Side-chain swaps in a minibinder against a family 57 glycoside hydrolase

The target is a glycoside hydrolase family 57 N-terminal domain-containing protein from Betaproteobacteria.

Target sequence: MCLMIGWYYHLPACASEFEVTTLVDESLQLLVDAHHDTRAKVSLAITGSLLAHIETHRPRFLTSLGDAIADAIVELVATTYHEVCPFLIPPRYLHRQITLDLKTKQRLFSIRPTAFWSGNLAWTPALPDILSELGLHTAIIDEAHLREAHQTQLWQWLRKDSMQLDTLLVDTLMSESLIHRTYRLNQSPDSALTLRILSSDLRRSLSFGTTGALHHAWDDAPLDAFITRLEETQSPTDTTCRFTGDDGDRINPVSITQYRRLLDALGPALACVSDPLENAREMTLDFLPAHAPGGSDFWQDPVAKAYGEILTELYRAADMGYVEEDDILPLQDVFPIFWKRIARTRWYYARAHDLLRNTERKPRI

Starting binder: MSLKERFQELHPRLIKVLIKYKRKTGSVNLEDADEDDEEEIEDVEEIKELEKEEVDIMDQMEEEGEDVNDLL

Folding the sequences together gives this model.
Amino acid sequence: MCLMIGWYYHLPACASEFEVTTLVDESLQLLVDAHHDTRAKVSLAITGSLLAHIETHRPRFLTSLGDAIADAIVELVATTYHEVCPFLIPPRYLHRQITLDLKTKQRLFSIRPTAFWSGNLAWTPALPDILSELGLHTAIIDEAHLREAHQTQLWQWLRKDSMQLDTLLVDTLMSESLIHRTYRLNQSPDSALTLRILSSDLRRSLSFGTTGALHHAWDDAPLDAFITRLEETQSPTDTTCRFTGDDGDRINPVSITQYRRLLDALGPALACVSDPLENAREMTLDFLPAHAPGGSDFWQDPVAKAYGEILTELYRAADMGYVEEDDILPLQDVFPIFWKRIARTRWYYARAHDLLRNTERKPRI
Amino acid sequence: MSLKERFQELHPRLIKVLIKYKRKTGSVNLEDADEDDEEEIEDVEEIKELEKEEVDIMDQMEEEGEDVNDLL
């Protein structure tokens, strides 16, 4: 049995010191210690912006993390520097976000990540070329995204040939084992990616075992259910290592004891996302479309549309040389879009307006 | 007490209840609260009240010419 577990960590650009220190003290430190103590491998996606905050407010955690990385227990994967939606920002900013993330991880830990996970699993067709240029040759995608890609390919084949249509329909309808295969994305000659598929079923089972329901449990039965589910869904003929993961705040003081028991049970079976896999049947995809977890309806929200218009104005000002591109990066954070009723969205508007107001003063010269 | 000091006293309370809510529900959306769970509903109401207080502080700071960006 082979399993890859990943945890994603990010805080909004407007995050306070209290938010940073609480996330470290009540989640990140617990997670890293648990994996390091049990010698159970894990892949972590920690955004570069969060690492910069941690460097300021909890530098001793970075030593703990660095030790676990040096011992090859924790793999740190690449992200965007802030949590963004890749399909909602211009590709040059997306390239800059990932570049800054890589530079931060090189500076802090002397590592060169080779795998990429945005955390929110949003995707743009521009990513394969950017990732290849930056030396990233493995990417994590959601199972739902993979199924969308197959559906898109099915529609293209329906337009071409009825004989291919019959074969594709049977494969699509019968392919319950899609996530048990290794996928290679060959979107252009120079941008081949290995895809790791995040299992939705295993994520739900893992999340159930680590949610608040565990704080009422007398024993560790919910995580035993995860192990049972893992065993029940293992292909008898396909030895492909499976991947699952979630937001790291699932690891907290309530869940950590049960999580440590899971690590003791699974330790030798755990692998990192970038670990080589042998004997996996490889499938090829020619194209991976844009993907928005939770649907594209977020952008039909009037608040999100208004914010997007402000970003567009900033991009124009940067094109004219009135605003520095790097000053825009924190404002590409998804927080104003995802966290609809939080007063802190106002921080983003105030900062954006300050940047644009300074542009108006400069032309006086 | 200054507007900045009032915000700094309220902000940890808001963050604590937001963390509690997210850990219990698995969601950042207040609409995902279980209507039959009294604790979740109370937490949603406290979040809304604390957010309103923070907005009121920000509105007053702008009226007095203070820089809202200094709060965080």
């Amino acid at each position: 049995m082979c399993l890859m577990i990943g945890w994603y960590y990010h805080l909004p650009a407007c995050a306070s010191e209290f938010e940073v220190t609480t996330l470290v003290d009540e989640s990140l430190q617990l997670l890293v210690d648990a994996h390091h103590d049990t010698r159970a491998k894990v892949s972590l996606a920690i955004t570069g912006s969060l690492l910069a905050h941690i460097e300021t407010h909890r530098p001793r955690f970075l030593t703990s993390l660095g030790d676990a990385i040096a011992d090859a227990i924790v793999e740190l994967v690449a992200t965007t520097y802030h949590e963004v939606c890749p399909f909602l920002i211009p590709p040059r900013y997306l390239h800059r976000q990932i570049t800054l993330d890589l530079k931060t991880k090189q500076r802090l830990f002397s590592i060169r990540p080779t795998a990429f996970w945005s955390g929110n699993l949003a995707w743009t067709p521009a990513l394969p070329d950017i990732l290849s240029e930056l030396g990233l040759h493995t990417a994590i995608i959601d199972e739902a995204h993979l199924r969308e890609a197959h559906q898109t390919q099915l529609w293209q084949w329906l337009r071409k040939d009825s004989m291919q249509l019959d074969t594709l329909l049977v494969d699509t309808l019968m392919s319950e084992s899609l996530i048990h295969r290794t996928y290679r994305l060959n979107q252009s000659p120079d941008s081949a990616l290995t895809l790791r598929i995040l299992s939705s079923d295993l994520r739900r089972s893992l999340s159930f075992g680590t949610t608040g329901a565990l704080h009422h449990a007398w024993d560790d039965a919910p995580l035993d259910a995860f192990i049972t589910r893992l065993e029940e869904t293992q292909s008898p003929t396909d030895t492909t290592c499976r991947f699952t993961g979630d937001d790291g705040d699932r690891i907290n003081p309530v869940s950590i004891t049960q999580y440590r028991r899971l690590l003791d049970a699974l330790g030798p079976a755990l692998a990192c996302v970038s670990d080589p896999l042998e004997n996996a049947r490889e499938m090829t995809l020619d194209f991976l479309p844009a993907h928005a977890p939770g649907g594209s309806d977020f952008w039909q929200d009037p608040v999100a549309k208004a914010y997007g218009e402000i970003l567009t104005e900033l991009y124009r000002a940067a094109d004219m040389g009135y605003v520095e591109e790097d000053d825009i990066l924190p404002l590409q954070d998804v927080f104003p879009i995802f966290w609809k009723r939080i007063a802190r969205t106002r921080w983003y508007y105030a900062r954006a307006h300050d940047l644009l107001r300074n542009t108006e003063r400069k032309p006086r010269i | 007490m200054s507007l900045k000091e009032r915000f700094q006293e309220l902000h940890p309370r808001l963050i604590k209840v937001l963390i509690k809510y997210k850990r219990k529900t698995g969601s950042v959306n207040l609409e995902d609260a279980d209507e039959d769970d009294e604790e979740e509903i109370e937490d949603v109401e406290e979040i809304k009240e604390l957010e309103k207080e923070e907005v009121d502080i920000m509105d007053q700071m702008e009226e007095e010419g203070e820089d809202v960006n200094d709060l965080l």

Nothing here is measured; all structures and outcomes are computed predictions.

1. Q: Binder Leu18 grazes target Ile342, and binder Lys22 forms salt bridges with target Asp247 and Asp249. Would a mutant with Leu18 to Phe and Lys22 to Tyr beat the starting design? A: Probably not; it is predicted to fall far short, so the start remains the running best. No reliable pose emerges. The lost charge pairing is a plausible cause, though this mutant cannot separate the swaps.

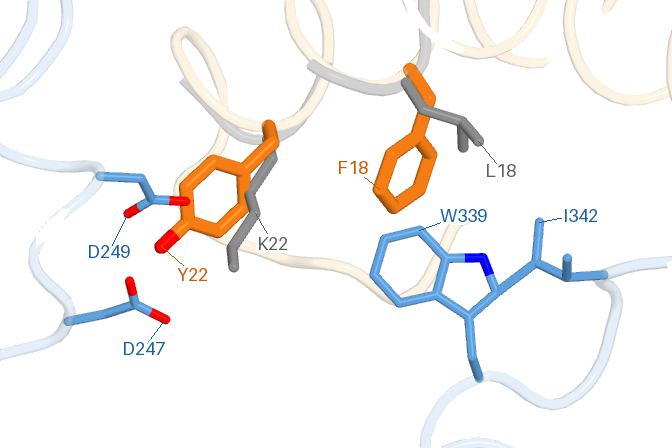
Leu18 to Phe and Lys22 to Tyr, overlaid on the earlier pose near target Asp247, Asp249, Trp339 and Ile342, with old side chains gray, new ones orange and target residues blue. These views use one predicted model apiece and draw its polar contacts as dashes; some don't hold up in repeat predictions, and the text doesn't count them.

2. Q: Binder loop residue Asn69 hydrogen-bonds to target Asp354. Should Asn69 to Leu go forward? A: Yes; it boosts predicted binding and joins the running best. Leucine rests against target Trp347, Ala350, Arg351 and Asp354, suggesting that covering this helix face is worth more than the hydrogen bond.

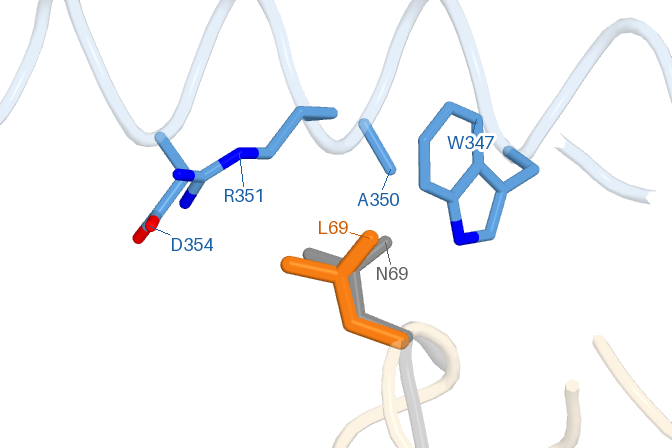
Asn69 to Leu beside target Trp347, Ala350, Arg351 and Asp354.

3. Q: Binder Pro12 lies against target Phe18, and binder Gly26 skims target Arg250. Do Pro12 to Ala and Gly26 to Asn make a stronger binder? A: No, it is modelled as weaker. Alanine still touches Phe18 and asparagine gains a hydrogen bond to Arg250, so the contacts do not explain the decline.

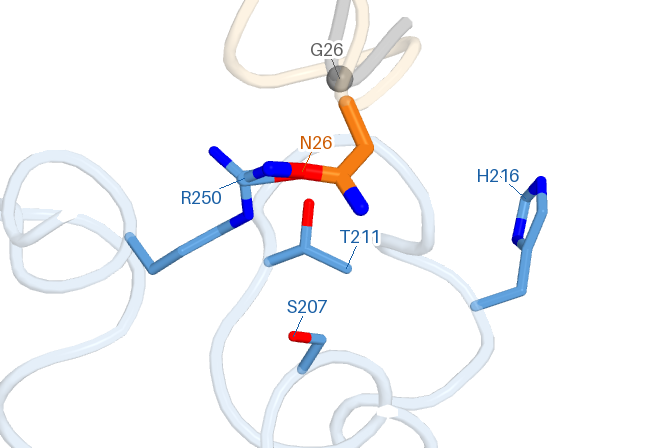
Gly26 to Asn near target Ser207, Thr211, His216 and Arg250.

4. Q: Glu51, in the binder's second helix, touches target Ile342. What would you tell a colleague asking about Glu51 to Lys? A: Predicted binding is far poorer. The mutant has no dependable placement, perhaps because an acid suits the nearby target Lys340 and Arg341, which would repel a lysine.

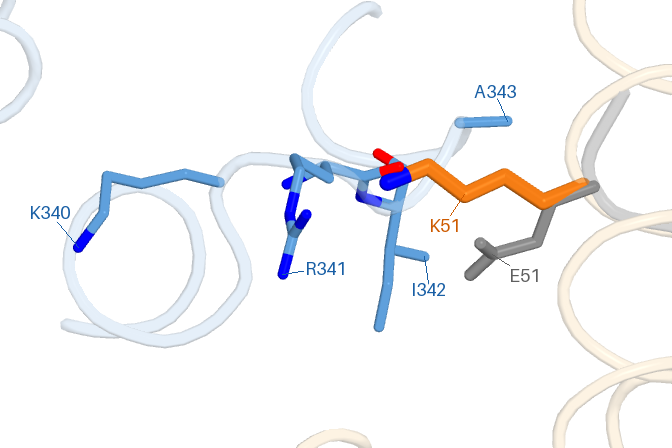
Glu51 to Lys, overlaid on the earlier pose near target Lys340, Arg341 and Ile342.

5. Q: Arg23, in the binder's first helix, pairs with target Glu26 and touches target Asn252. Is Arg23 to Trp better, worse or the same? A: Worse, by prediction. The ring meets target Asn252 and Pro253, but probably cannot repay the lost salt bridge. Binder Leu69 also loses contact with target Asp354.

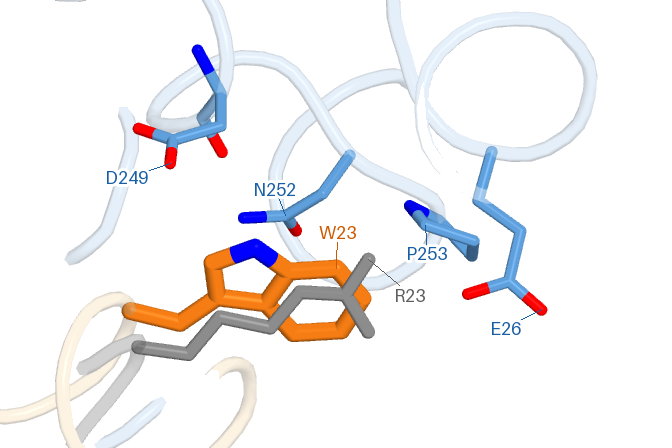
Arg23 to Trp beside target Glu26, Asn252 and Pro253.

6. Q: Binder Lys22 pairs with target Asp247 and Asp249, and binder loop residue Val28 leans on target Trp339. What should Lys22 to Glu with Val28 to Thr do to binding? A: They are expected to weaken it. Threonine keeps the Trp339 contact, while glutamate puts a negative charge near Asp249, making repulsion the likelier cause.

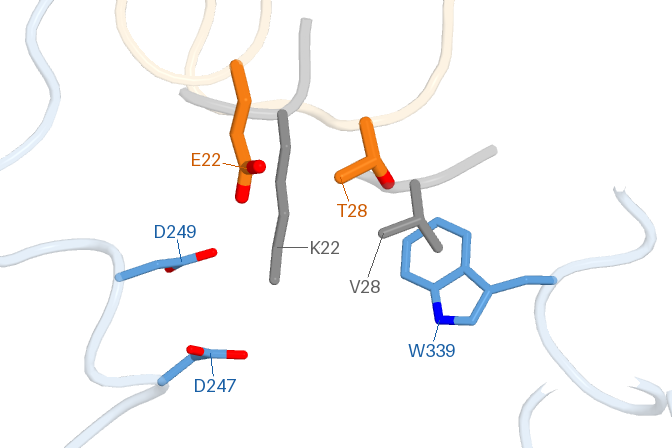
Lys22 to Glu and Val28 to Thr near target Asp247, Asp249 and Trp339.

7. Q: Would Lys22 to Tyr alone, replacing the binder's partner for those target aspartates, beat the running best? A: Probably not; predicted binding drops sharply. No credible pose is found, so this swap is damaging even with binder Leu18 intact. A bulky neutral ring presumably cannot replace a flexible positive side chain here.

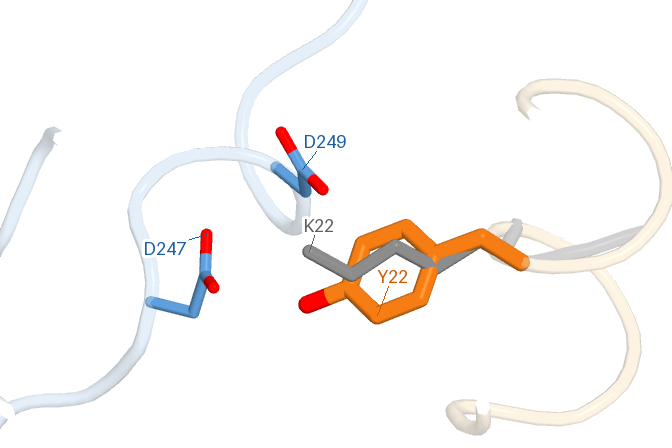
Lys22 to Tyr, overlaid on the earlier pose near target Asp247 and Asp249.

8. Q: His11, in the binder's first helix, hydrogen-bonds to target Ser16 and touches target Arg344. Should His11 to Arg be kept? A: No; it undermines modelled binding. Arginine loses the hydrogen bond and sits near Arg344, which likely repels it. Binder Pro12 also leaves target Phe18, although binder Glu54 reaches target Ala343.

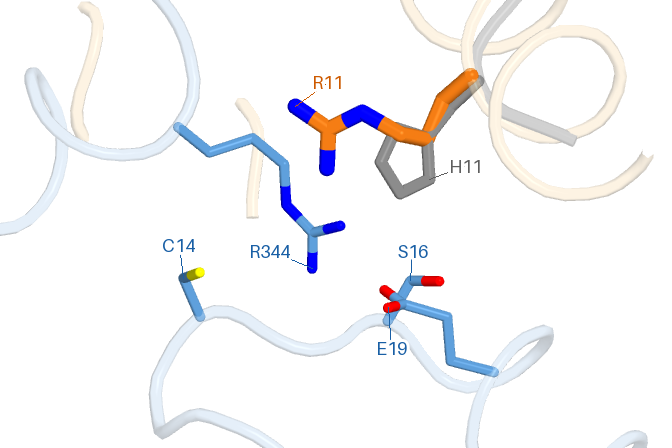
His11 to Arg near target Ser16 and Arg344.

9. Q: Binder Val28 touches target Trp339, and binder Leu69 covers target Trp347, Ala350, Arg351 and Asp354. Do Val28 to Trp and Leu69 to Phe give a stronger binder? A: No, the prediction is weaker. Tryptophan stays on Trp339, while phenylalanine meets target Arg346, Trp347 and Ala350. Binder Lys22, Met58 and Leu72 each lose some packing, so the added bulk may disturb the wider fit.

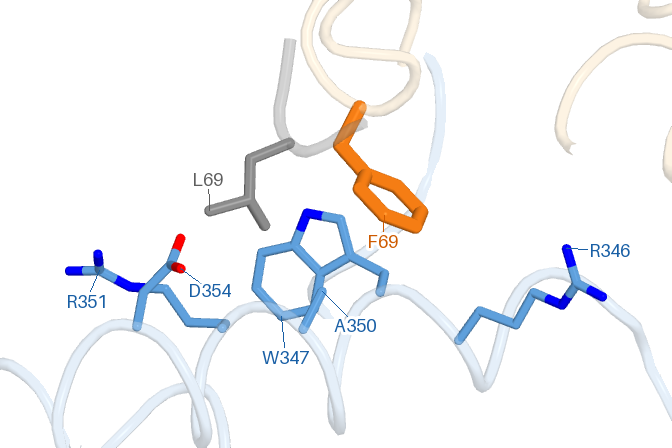
Leu69 to Phe beside target Arg346, Trp347 and Ala350.

10. Q: Glu62, in the binder's second helix, forms a salt bridge with target Arg346. A colleague mentions Glu62 to Pro; what is your opinion? A: Expect much poorer binding. No trustworthy complex emerges. Proline removes the charge and tends to break helices, and either could contribute.

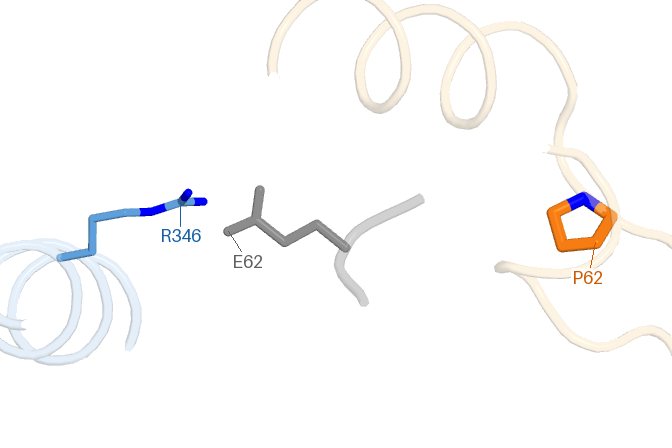
Glu62 to Pro, overlaid on the earlier pose near target Arg346.

11. Q: Binder Leu69 spans target Trp347, Ala350, Arg351 and Asp354. Is Leu69 to Phe alone better, worse or the same? A: It is computed to be worse. The ring retains only Trp347 and Arg351, suggesting that leucine's shape matters as well as its hydrophobicity.

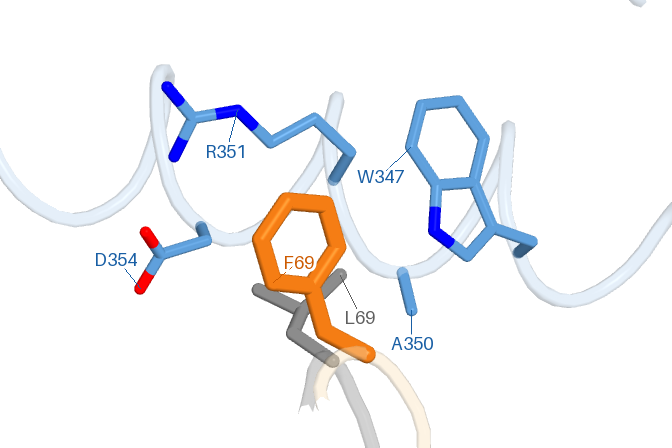
Leu69 to Phe beside target Trp347, Ala350, Arg351 and Asp354.

12. Q: Val55, in the binder's second helix, touches target Ala343, and binder loop residue Val68 just reaches target Ala350. Would Val55 to Met with Val68 to Ile beat the running best? A: Yes, the prediction says, and both carry forward. Methionine spans target Ile342, Ala343 and Arg346, while isoleucine settles against target Arg346 and Ala350. The longer nonpolar side chains probably fill spare room, though neither can take sole credit.

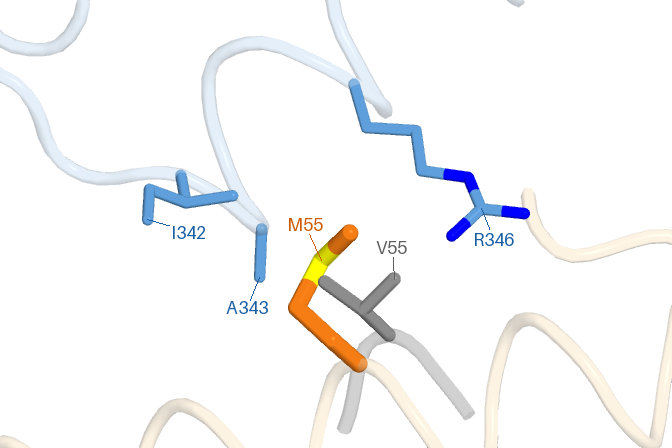
Val55 to Met beside target Ile342, Ala343 and Arg346.

13. Q: Binder Lys22 still pairs with target Asp247 and Asp249. Should Lys22 to Phe go forward? A: No; it severely undermines predicted binding. As with tyrosine, the pose is uncertain. Both rings fare worse than the glutamate-bearing mutant, so bulk may compound the loss of positive charge.

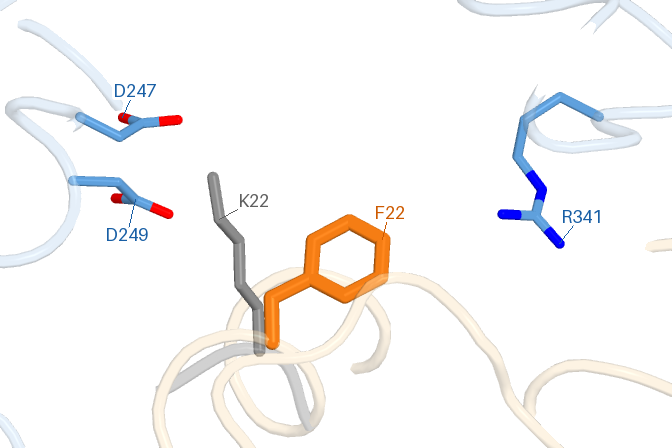
Lys22 to Phe, overlaid on the earlier pose near target Asp247, Asp249 and Arg341.

14. Q: Binder Pro12 touches target Phe18, and the binder's last residue, Leu72, contacts target Cys14 and Trp347. Do Pro12 to Gly and Leu72 to Arg make a stronger binder? A: No, it is modelled as far weaker. Glycine hardly reaches Phe18, and arginine keeps only Trp347. Lost nonpolar contact at either site could be responsible.

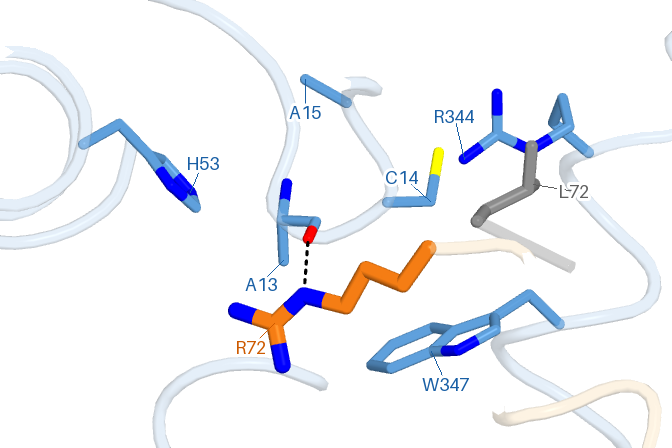
Leu72 to Arg near target Cys14, Arg344 and Trp347.

15. Q: Binder Val28 rests on target Trp339. What would you expect Val28 to Thr alone to do? A: Probably nothing; predicted binding is comparable, and valine stays. The similarly shaped threonine keeps the contact, and binder Arg23 gains packing against target Glu26. This points to Lys22 to Glu as the liability in mutant 6.

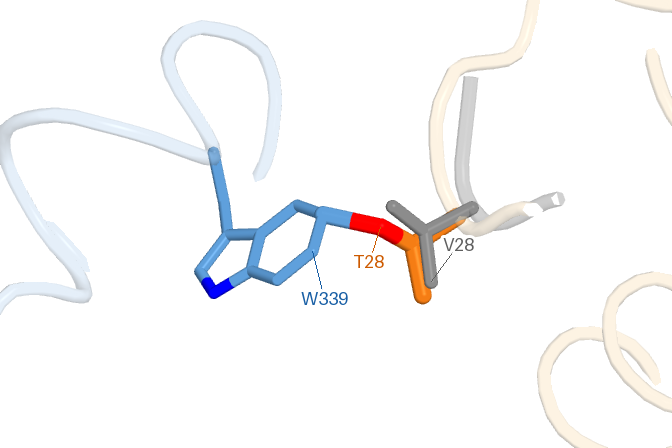
Val28 to Thr beside target Trp339.

16. Q: Binder Arg23 forms a salt bridge with target Glu26, and binder Glu51 now forms one with target Arg341. How would you advise a colleague on Arg23 to Phe with Glu51 to Tyr? A: Expect far poorer binding. No convincing pose results. Removing the charge pairs is the likely reason, consistent with earlier swaps at each position.

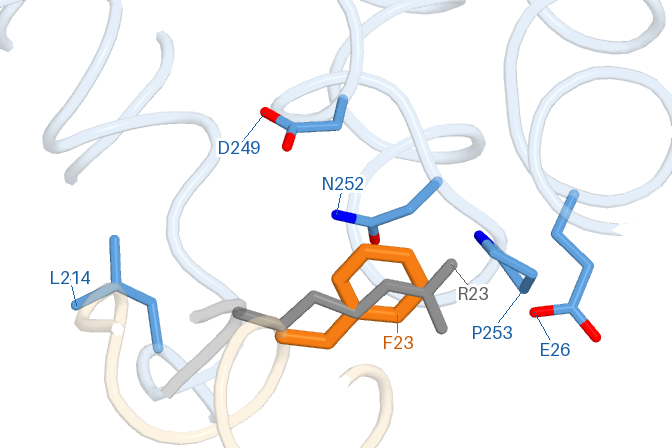
Arg23 to Phe near target Glu26, Asn252 and Pro253.

17. Q: Binder Pro12 lies on target Phe18, and binder Leu72 on target Cys14 and Trp347. Is Pro12 to Asp with Leu72 to Tyr better, worse or the same? A: Better, by prediction, and it becomes the running best. Both positions keep their contacts, and tyrosine also rests against target Arg344 and hydrogen-bonds to its backbone. Binder His11 shifts its hydrogen bond from target Ser16 to Arg344, while binder Arg23 and Glu54 gain packing against target Glu26 and Ala343, respectively. Tyrosine's added grip or the removal of proline from a helix could each explain the gain.

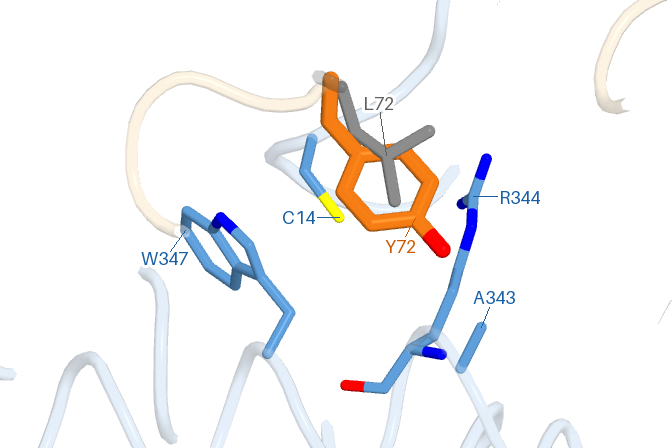
Leu72 to Tyr beside target Cys14, Arg344 and Trp347.

The overall best is mutant 17, predicted to bind far better than the start. It carries Pro12 to Asp, Val55 to Met, Val68 to Ile, Asn69 to Leu and Leu72 to Tyr.

Final binder: MSLKERFQELHDRLIKVLIKYKRKTGSVNLEDADEDDEEEIEDVEEIKELEKEEMDIMDQMEEEGEDILDLY

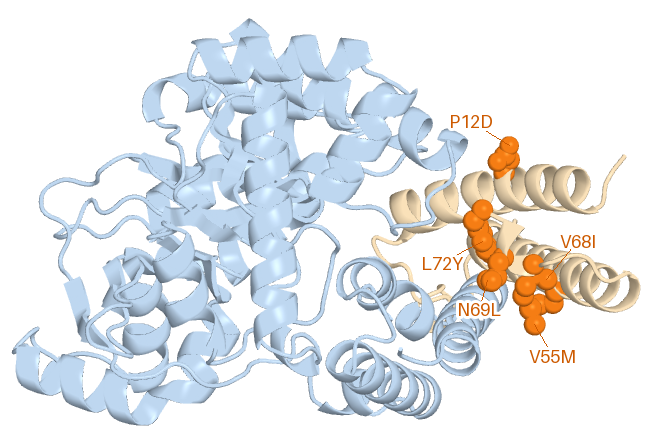
The final complex, with the target pale blue, the binder pale orange and side chains that differ from the start as orange spheres.

Against this target, the predictions favor complementary charges on the binder's helices: Lys22 for target Asp247 and Asp249, Arg23 for target Glu26, Glu51 for target Arg341, and Asp59 and Glu62 for target Arg346. They also favor well-fitted nonpolar side chains along the target helix from Ile342 to Asp354. Binder Leu69 is the clearest case, while Met55 with Ile68, and Tyr72 with Asp12, are supported only as pairs. Valine or threonine serves at binder position 28, against target Trp339.

They disfavor reversing the charge at binder position 22 or 51, placing aromatic rings at 22, 23 or 69, putting proline at 62, and bringing arginine at 11 close to target Arg344.